Nanobody replacements at the C-terminal surface of an arsenate reductase

The site on this Flavobacteriaceae arsenate reductase posed a problem of mixed chemistry. Its helices, strand and C-terminal tail set hydrophobic side chains beside amides, charges and backbone groups. A binder had to cover the greasy parts without depriving the polar ones of hydrogen-bond partners.

Target sequence: MRKVYYLSSCDTCKRILNDLQLPTDFELQDIKKIPISETDLDFLKSKVGNYEVLCNKRSQLYKSRNLKAQNLTENEYKQLILEHYTFLARPVIVVDEQVFVGNATKTIQVVKQYLGNV

Starting nanobody, 122 residues: QVQLVESGGGSVQAGGSLRLSCAASGSISGILFMGWYRQAPGKQRELVAAIRSSGTTIYADFVKGRFTISRDNAKNTVYLQMNSLKPEDTAVYYCKALLTLISYYGLFEDYWGQGTQVTVSS

Here is the predicted structure of the unmutated complex.
Amino acid sequence: MRKVYYLSSCDTCKRILNDLQLPTDFELQDIKKIPISETDLDFLKSKVGNYEVLCNKRSQLYKSRNLKAQNLTENEYKQLILEHYTFLARPVIVVDEQVFVGNATKTIQVVKQYLGNV
Amino acid sequence: QVQLVESGGGSVQAGGSLRLSCAASGSISGILFMGWYRQAPGKQRELVAAIRSSGTTIYADFVKGRFTISRDNAKNTVYLQMNSLKPEDTAVYYCKALLTLISYYGLFEDYWGQGTQVTVSS
């Protein structure tokens, strides 16, 4: 599977997608238009190890609900991400069996290397 | 920690062949890919070929089918078979391993070998 979960209203996501110059066989999913399914989320979790790392803790909903103080369980992280698209960390880039999460410069540089673009 | 040891370099005439080996040892779980870069005098280091953890391969455009990368998983060793060598292939060839420590935190490490000289005379 070659796929990116992103948010089209996120300037950082758009810059990253432009920088990556992904091959045309990548499916691009705008998570506002098509929220991540439970099946897809469970696949990502199986590759990265837990739901917490897939959660966007910088979202306005995360802050306004004071979730940092609540010591969330794995199931609670899963349910947050399924509840609202802003709880999914972005971008999430899937290259076959390898999953890359977030917008860190080193992560994006590694994605480029893994794709062979450098 | 990971150590990479290259071997198989040397001098050959144009049209000849060499086979490079790179053995990885140490804490080698989490390798995303291993491969070969080269650096000619006065040039930047450039990718030659790599093999991903999935087994799929990457080749630079200048390889044009002359080189083949392969892997022996039991020995944690990658090989670069270099055929139809040209004088412009003259360079120091470096083995590289890219490891993920914690991919979701963006923690990745590069390990490099010391390099092996390849010289192709006309």

All structures and binding outcomes here were computed, with no experimental measurement behind them. Numbering runs sequentially along each chain and follows no antibody scheme. In each round a script made replacements in the reference, meaning the best design so far. Replaced residues always belong to the binder, and the residues they contact belong to the target.

Round 1. F33R/F108P replaced two aromatics: Phe33 in CDR1, which lay against the target's Gln113, and Phe108 in CDR3, which covered its Phe100, Thr107 and Val110. The variant was predicted to lose much of its affinity, and the starting design remained the reference. No reliable complex emerged. Proline may have both uncovered a largely hydrophobic patch and constrained the loop, although the new charge at 33 could also have contributed.

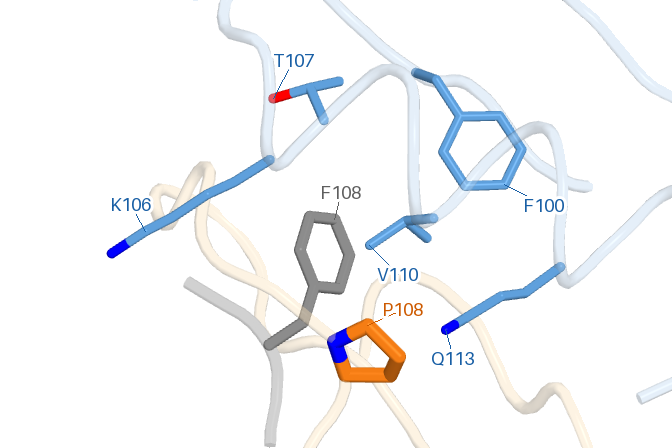
F108P near target Phe100, Thr107 and Val110, with the old side chain gray, the new one orange and target residues blue. Here and below, any dashes link polar atoms that lie close in one sampled model; the text follows the consensus of the predictions, so the two can differ.

Round 2. L32W/S53F/S103I/F108I changed Leu32, which rested on the target's Gln98 and Tyr114, along with Ser53 in CDR2, which grazed Tyr114, Ser103, which had no lasting partner, and Phe108 on its patch. The predicted call was sharply reduced binding, and the set was dropped. The model could not place this binder with confidence. Two large rings may have crowded Tyr114 while isoleucine covered less than Phe108 had.

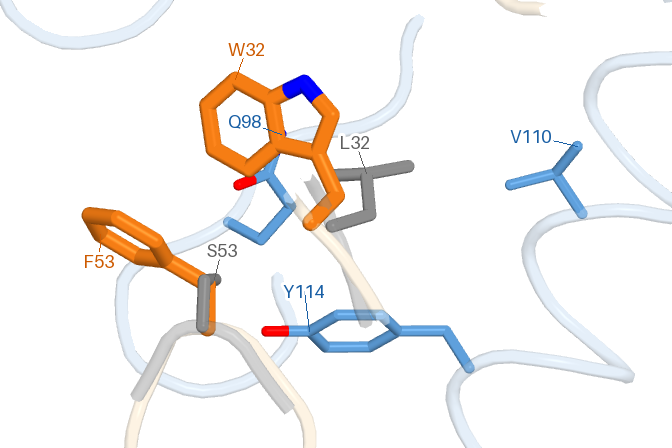
L32W and S53F laid onto the earlier design's pose, near target Gln98, Val110 and Tyr114.

Round 3. F33L/L98K altered the binder's contacts with one target helix, Phe33 at Gln113 and Leu98 of CDR3 at Val110. Swapped into the reference, the pair severely impaired predicted binding and was discarded. No trustworthy arrangement was found. A lysine charge would be costly to bury against valine, though the leucine at 33 was also suspect.

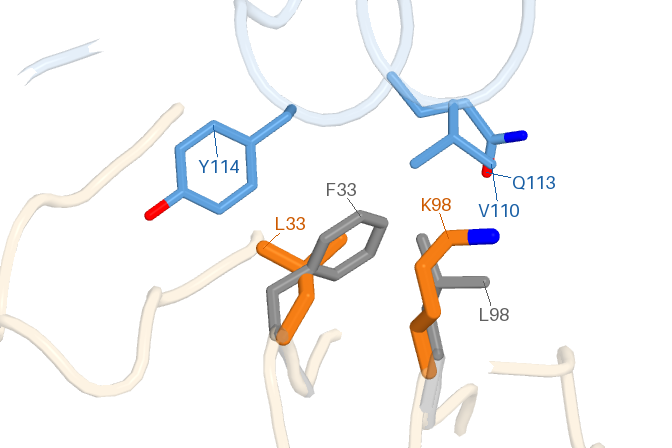
F33L and L98K laid onto the earlier design's pose, near target Val110, Gln113 and Tyr114.

Round 4. L32F/L98K/S103N/G106K replaced the leucines facing the target's Gln98, Tyr114 and Val110, the unengaged Ser103, and Gly106, which brushed the target's Thr107. Under these replacements, predicted affinity moved steeply downward, leaving the reference unchanged. The binding geometry was again uncertain. L98K was common to this loss and the previous one, which suggested, without proving, that Val110 needed a nonpolar neighbor.

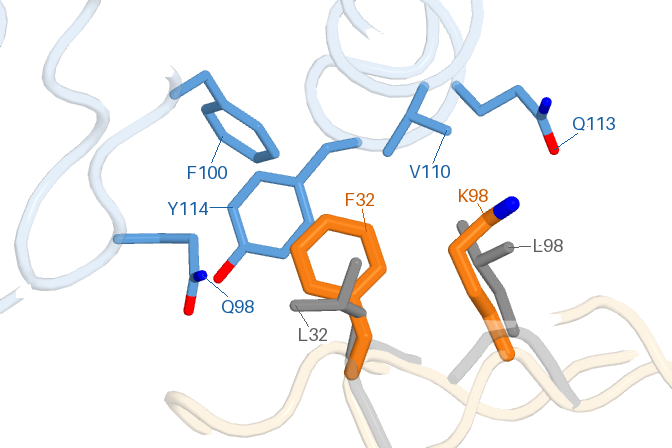
L32F and L98K laid onto the earlier design's pose, near target Gln98, Phe100, Val110 and Tyr114.

Round 5. F33L/R52I/Y104R/L107N changed Phe33 beside the target's Gln113 and the unengaged Leu107, plus two other contacts. Arg52 in CDR2 had lain on Tyr114 and hydrogen-bonded to the backbone of Tyr114 and Leu115, while Tyr104 had covered the target's Val48 and Val53. I read the prediction as a large loss for binding, and nothing was kept. With no dependable complex, the causes could only be inferred: isoleucine's side chain cannot hydrogen-bond, and arginine is a poor match for two valines.

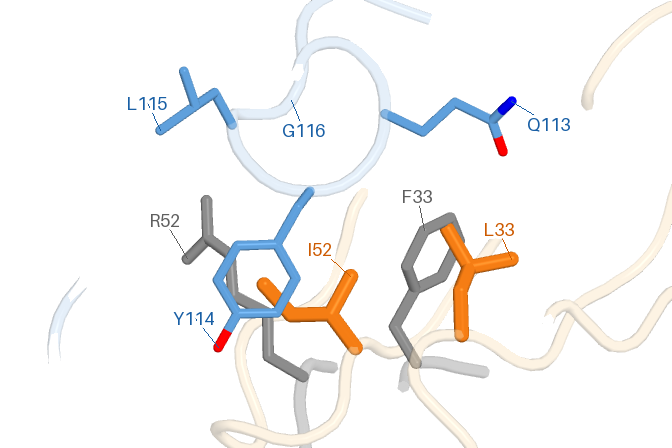
R52I and F33L near target Gln113, Tyr114, Leu115 and Gly116.

Round 6. L32A/Y104M replaced Leu32, at the target's Gln98 and Tyr114, and Tyr104, at its valine pair. This variant was expected to lose affinity heavily and was set aside. It gave no credible docking. Both new side chains were nonpolar but smaller, so hydrophobic character without matching shape may have been insufficient.

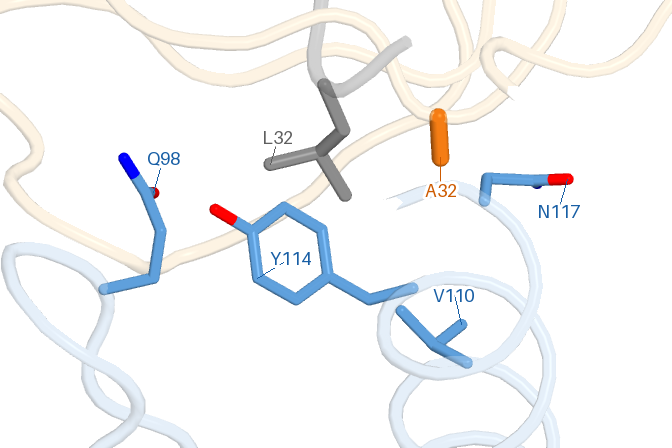
L32A near target Gln98, Val110 and Tyr114.

Round 7. F33Y/S54V added a hydroxyl to the ring beside the target's Gln113 and removed one from Ser54, at the fringe of Tyr114. The predicted call was much weaker binding, so the reference stood. The model settled on no convincing complex, and the original contacts did not explain so large an effect from such modest changes.

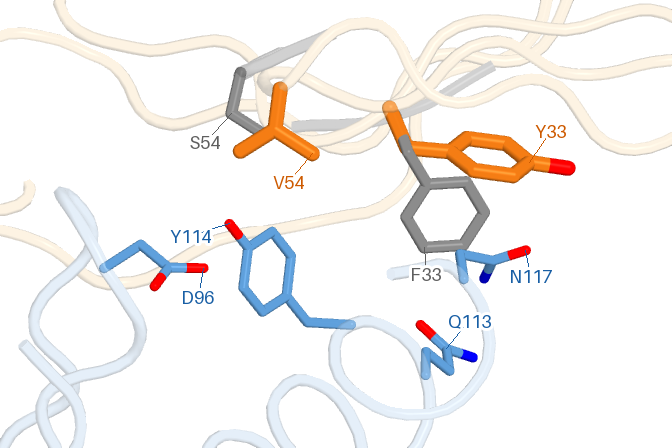
F33Y and S54V near target Asp96, Gln113 and Tyr114.

Round 8. R52Y/F108V replaced the arginine bonded to the target's backbone and the ring over its Phe100, Thr107 and Val110. In the reference, these changes badly impaired modelled binding and were rejected. The binder's placement was unresolved. Tyrosine may have been unable to present its hydroxyl to that backbone, and valine was probably too small for the patch.

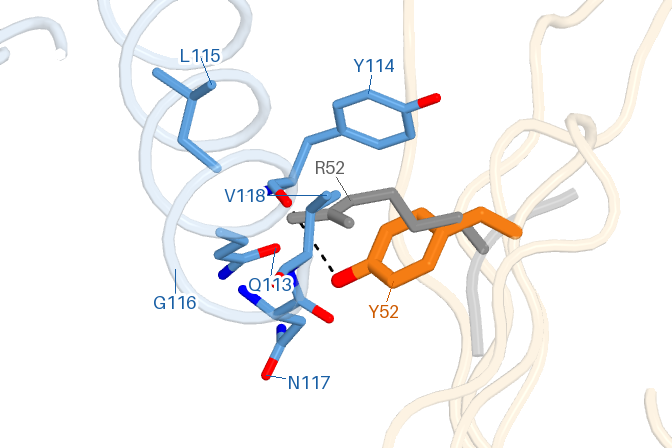
R52Y near target Tyr114, Leu115 and Gly116.

Round 9. L32S/R52E/I58L/Y104F changed the binder's Leu32 and Arg52 around the target's Tyr114, Ile58 against Gly116, and Tyr104 over the valines. Computed affinity moved far downward, and the starting design was retained. No reliable structure resulted. Glutamate cannot normally donate a hydrogen bond to a backbone carbonyl, and serine offers little nonpolar surface, so either could have mattered.

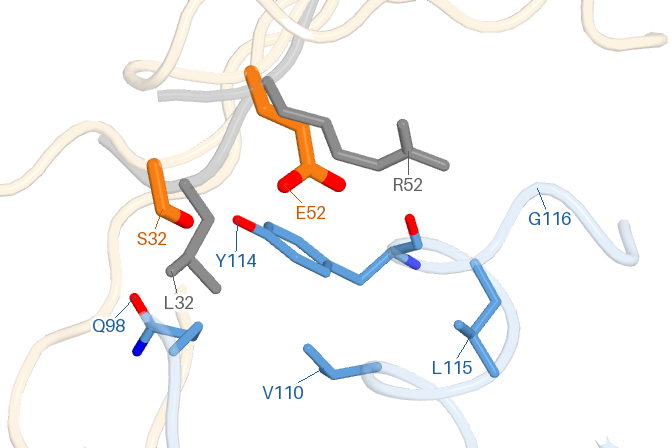
R52E and L32S laid onto the earlier design's pose, near target Gln98, Tyr114 and Leu115.

Round 10. F33I/R52N replaced Phe33, against the target's Gln113, and Arg52, bonded to the backbone of Tyr114 and Leu115. I read this as a large predicted gain, and it became the reference. The binder shifted, with Ile33 reaching both Gln113 and Tyr114, and Asn52 keeping the Tyr114 packing and backbone bond. Binder Leu32 gained the target's Phe100, and Ser54 bonded to its Asp96 and Tyr114. Binder Lys96 lost its bond to Gln113, and Phe108 left Phe100. The compact pair probably seated better around Tyr114, but neither replacement could be credited alone.

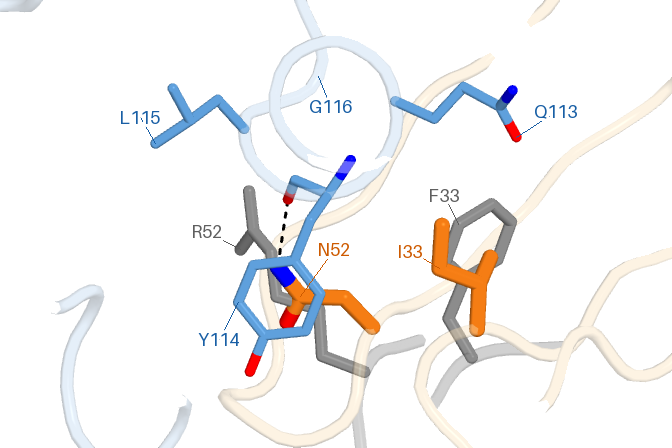
R52N and F33I near target Gln113, Tyr114 and Leu115.

Round 11. N52S/S53D/G106N/F108Y changed Asn52 at the target's Tyr114 and Ser53, now bonded to Gln98 and Tyr114. It also replaced Gly106, lightly touching the target's Ala104, Lys106 and Thr107, and Phe108, now on Lys106, Thr107 and Val110. The variant was predicted to lose affinity and was not adopted. In a shifted complex, Asp53 kept both bonds, Asn106 met Val101, Tyr108 added Phe100, and binder Asp110 formed a salt bridge with target Lys106. However, Ser52 lacked the backbone bond, perhaps being too short, and binder Ser54 and Ser103 lost hydrogen bonds. Those losses may have outweighed the gains.

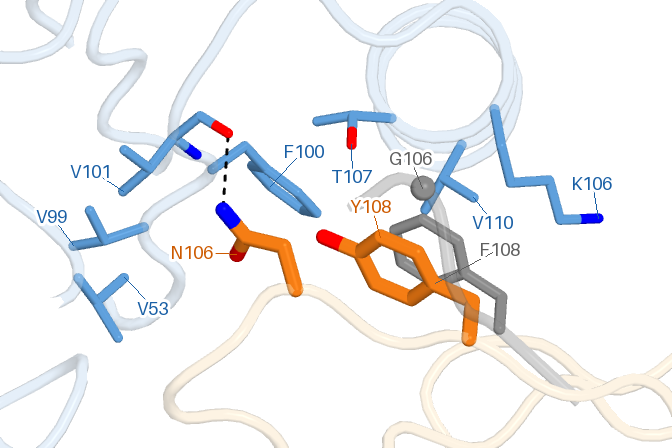
F108Y and G106N near target Phe100, Val101, Lys106, Thr107 and Val110.

Round 12. I58R/G106N replaced Ile58, lying along the target's Gly116 and Val118, and the lightly engaged Gly106. The predicted call was little change in binding, and the reference was kept. Arg58 preserved the packing and bonded to the Val118 backbone, while Asn106 bonded to that of Val101. As the binder shifted, Phe108 took over the target's Phe100 from Leu32, and Ser103 lost its bonds to Val101 and Thr107. The exchanges apparently balanced.

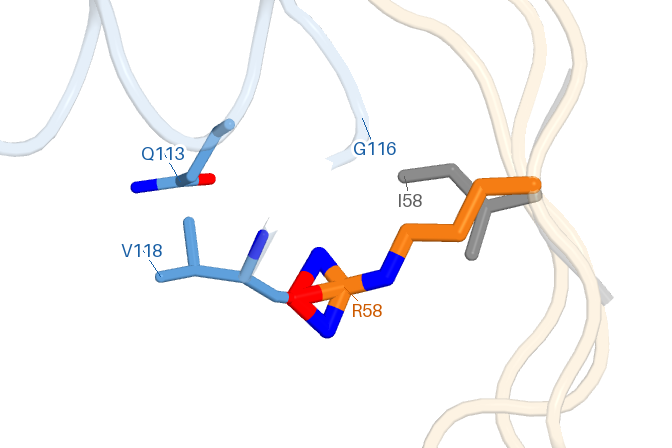
I58R near target Gln113, Gly116 and Val118.

Round 13. L32H/S103L replaced Leu32, against the target's Gln98, Phe100 and Tyr114, and Ser103, bonded to the Val101 backbone and, through its own backbone, to Thr107. Swapped into the reference, the pair greatly impaired predicted binding and was abandoned. No confident placement was obtained. Histidine put a polar ring between aromatics, and leucine removed a bonding hydroxyl; either was a plausible cause.

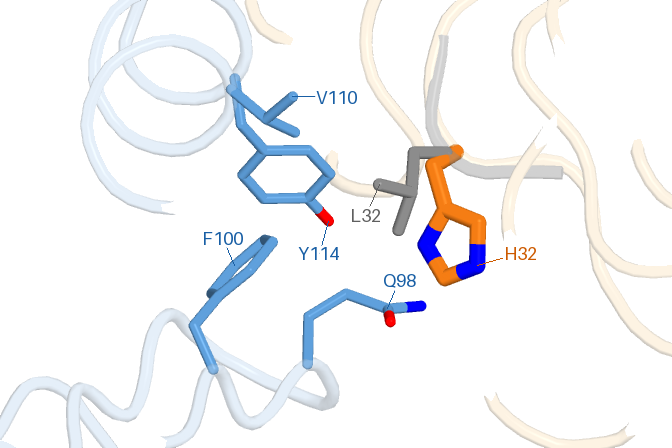
L32H laid onto the earlier design's pose, near target Gln98, Phe100 and Tyr114.

Round 14. S53D/I58R/T100R/F108Y changed Ser53 at the target's Gln98 and Tyr114, Ile58 on the tail, Thr100 with no steady partner, and Phe108 on the helix. Predicted affinity moved upward, and all four entered the reference. Binder Arg100 bonded to Gln98 and the Val99 backbone and lay against target Phe100. Asp53 kept its bonds, Arg58 kept the tail contacts, and Tyr108 added Phe100. The shifted binder also gained Tyr105 packing against Val48 and the salt bridge from Asp110 to Lys106, while Leu32, Ser54 and Ser103 each lost a contact. Arginine's reach to the strand was a likely contributor, since the other three replacements had appeared without a net gain, but it was not isolated.

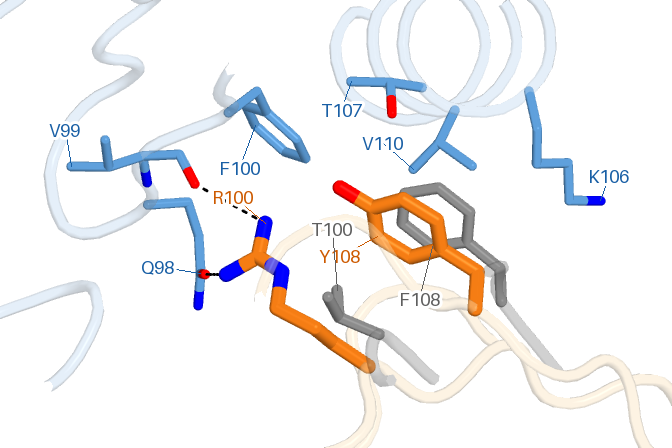
F108Y and T100R near target Gln98, Val99, Phe100, Lys106 and Val110.

Round 15. S54V/R58Y replaced Ser54, hydrogen-bonded to the target's Tyr114, and Arg58, along Gly116 and Val118. I read the prediction as a non-event for binding, and neither was carried forward. Val54 only skimmed Tyr114, Tyr58 kept the tail packing, and framework Leu47 gained contact with Val118. The serine's bond therefore seemed dispensable, and the tail seemed tolerant of different large side chains.

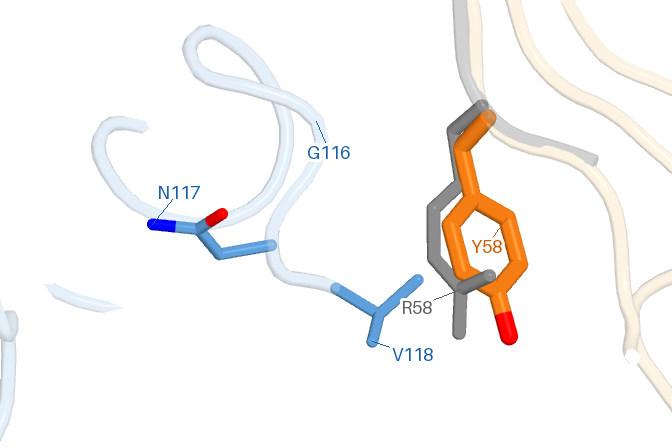
R58Y near target Gly116, Asn117 and Val118.

Round 16. S54G/G106N removed the serine bonded to the target's Tyr114 and replaced the glycine that grazed Thr107. The variant was predicted to gain affinity and became the reference. Gly54 made only slight contact with Tyr114, as did Asn106 with Val101 and Thr107. These contacts did not explain the gain. Altered loop geometry was possible, but G106N had come with no gain in two earlier combinations.

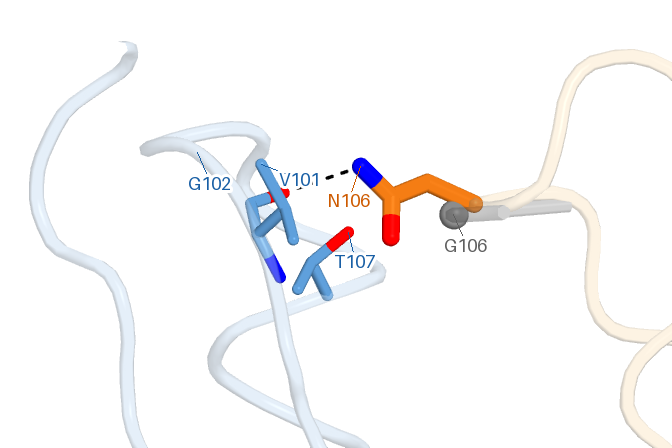
G106N near target Val101, Gly102 and Thr107.

Round 17. L98I/E109D made conservative changes to Leu98, against the target's Val110, and Glu109, which had no persistent contact. The predicted call was essentially unchanged binding, so the reference held. Ile98 still met Val110 and Asp109 stayed unengaged, although binder Arg58 lost its Gly116 backbone bond and Asn117 packing. Either aliphatic isomer apparently suited the valine.

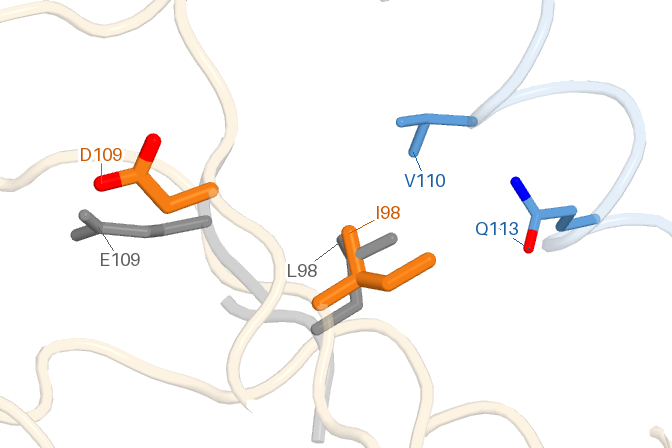
L98I and E109D near target Val110 and Gln113.

Round 18. D53R/R58H/Y105H/D110E changed four engaged residues. Asp53 had bonded to the target's Gln98 and Tyr114, Arg58 to the Gly116 and Asn117 backbone, and Asp110 to Lys106. Tyr105 had covered Val48, Val53 and Val99 and bonded to the Val99 backbone. In the reference, the set impaired predicted binding and was dropped. Arg53 lost both bonds, His58 lost Asn117, and His105 lost Val99, bonding instead to the Val48 backbone. Glu110 kept the salt bridge. Reversed charge and shorter reach probably cost more than small gains elsewhere returned.

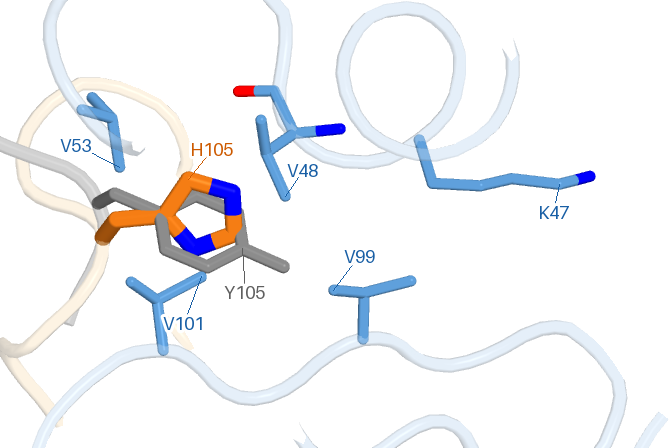
Y105H near target Val48, Val53 and Val99.

Round 19. I33L/R100N replaced Ile33, on the target's Gln113 and Tyr114, and Arg100, bonded to Gln98 and the Val99 backbone. Modelled affinity moved sharply downward, and the reference was retained. Leu33 kept only Gln113, and Asn100 had no stable partner. Binder Tyr105 also left Val48 and Val53, and Arg58 lost its Asn117 packing, although Tyr104 gained Asn50. Asparagine was probably too short to reach the strand, and leucine's different branching may have cost the Tyr114 contact.

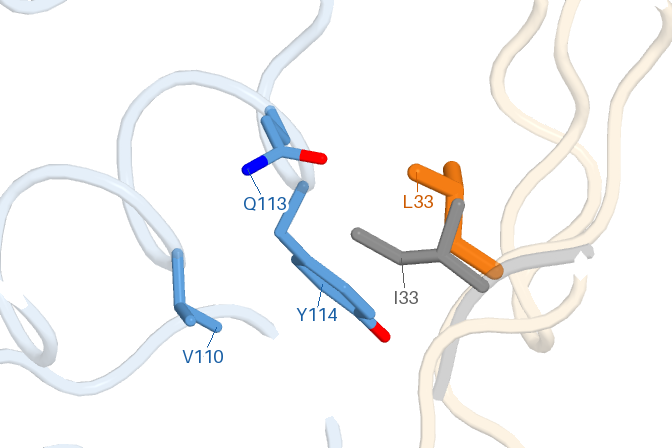
I33L near target Val110, Gln113 and Tyr114.

The best design was the round 16 reference, carrying F33I/R52N/S53D/S54G/I58R/T100R/G106N/F108Y. It was predicted to bind far better than the start, with a confidently modelled interface.

Final sequence: QVQLVESGGGSVQAGGSLRLSCAASGSISGILIMGWYRQAPGKQRELVAAINDGGTTRYADFVKGRFTISRDNAKNTVYLQMNSLKPEDTAVYYCKALLRLISYYNLYEDYWGQGTQVTVSS

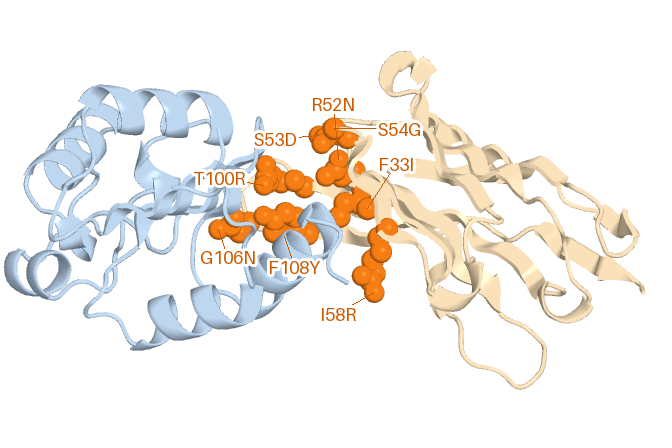
The whole final complex, with the target pale blue, the binder pale orange and side chains differing from the start as orange spheres.

The predictions favored surrounding the target's Tyr114 with compact side chains: leucine at binder position 32, isoleucine at 33, asparagine at 52 to bond the backbone, and aspartate or serine at 53 to bond Gln98 and Tyr114. In CDR3 they favored leucine or isoleucine at 98 against Val110, a long hydrogen-bond donor such as arginine at 100 to reach the strand, and tyrosine at 105 over the valines. They also favored an aromatic ring at 108 across Phe100 and the neighboring helix, and an acid at 110 opposite Lys106. Binder position 58, along the tail, accepted arginine, isoleucine or tyrosine, and the best design had glycine at 54 and asparagine at 106 for reasons that remained unclear.

Because replacements were always combined, the warnings rested on association. The predictions disfavored replacing Leu32, putting leucine at 33, removing the backbone bond at 52, placing arginine at 53 or lysine at 98, shortening Arg100 or Tyr105, and giving up the ring at 108.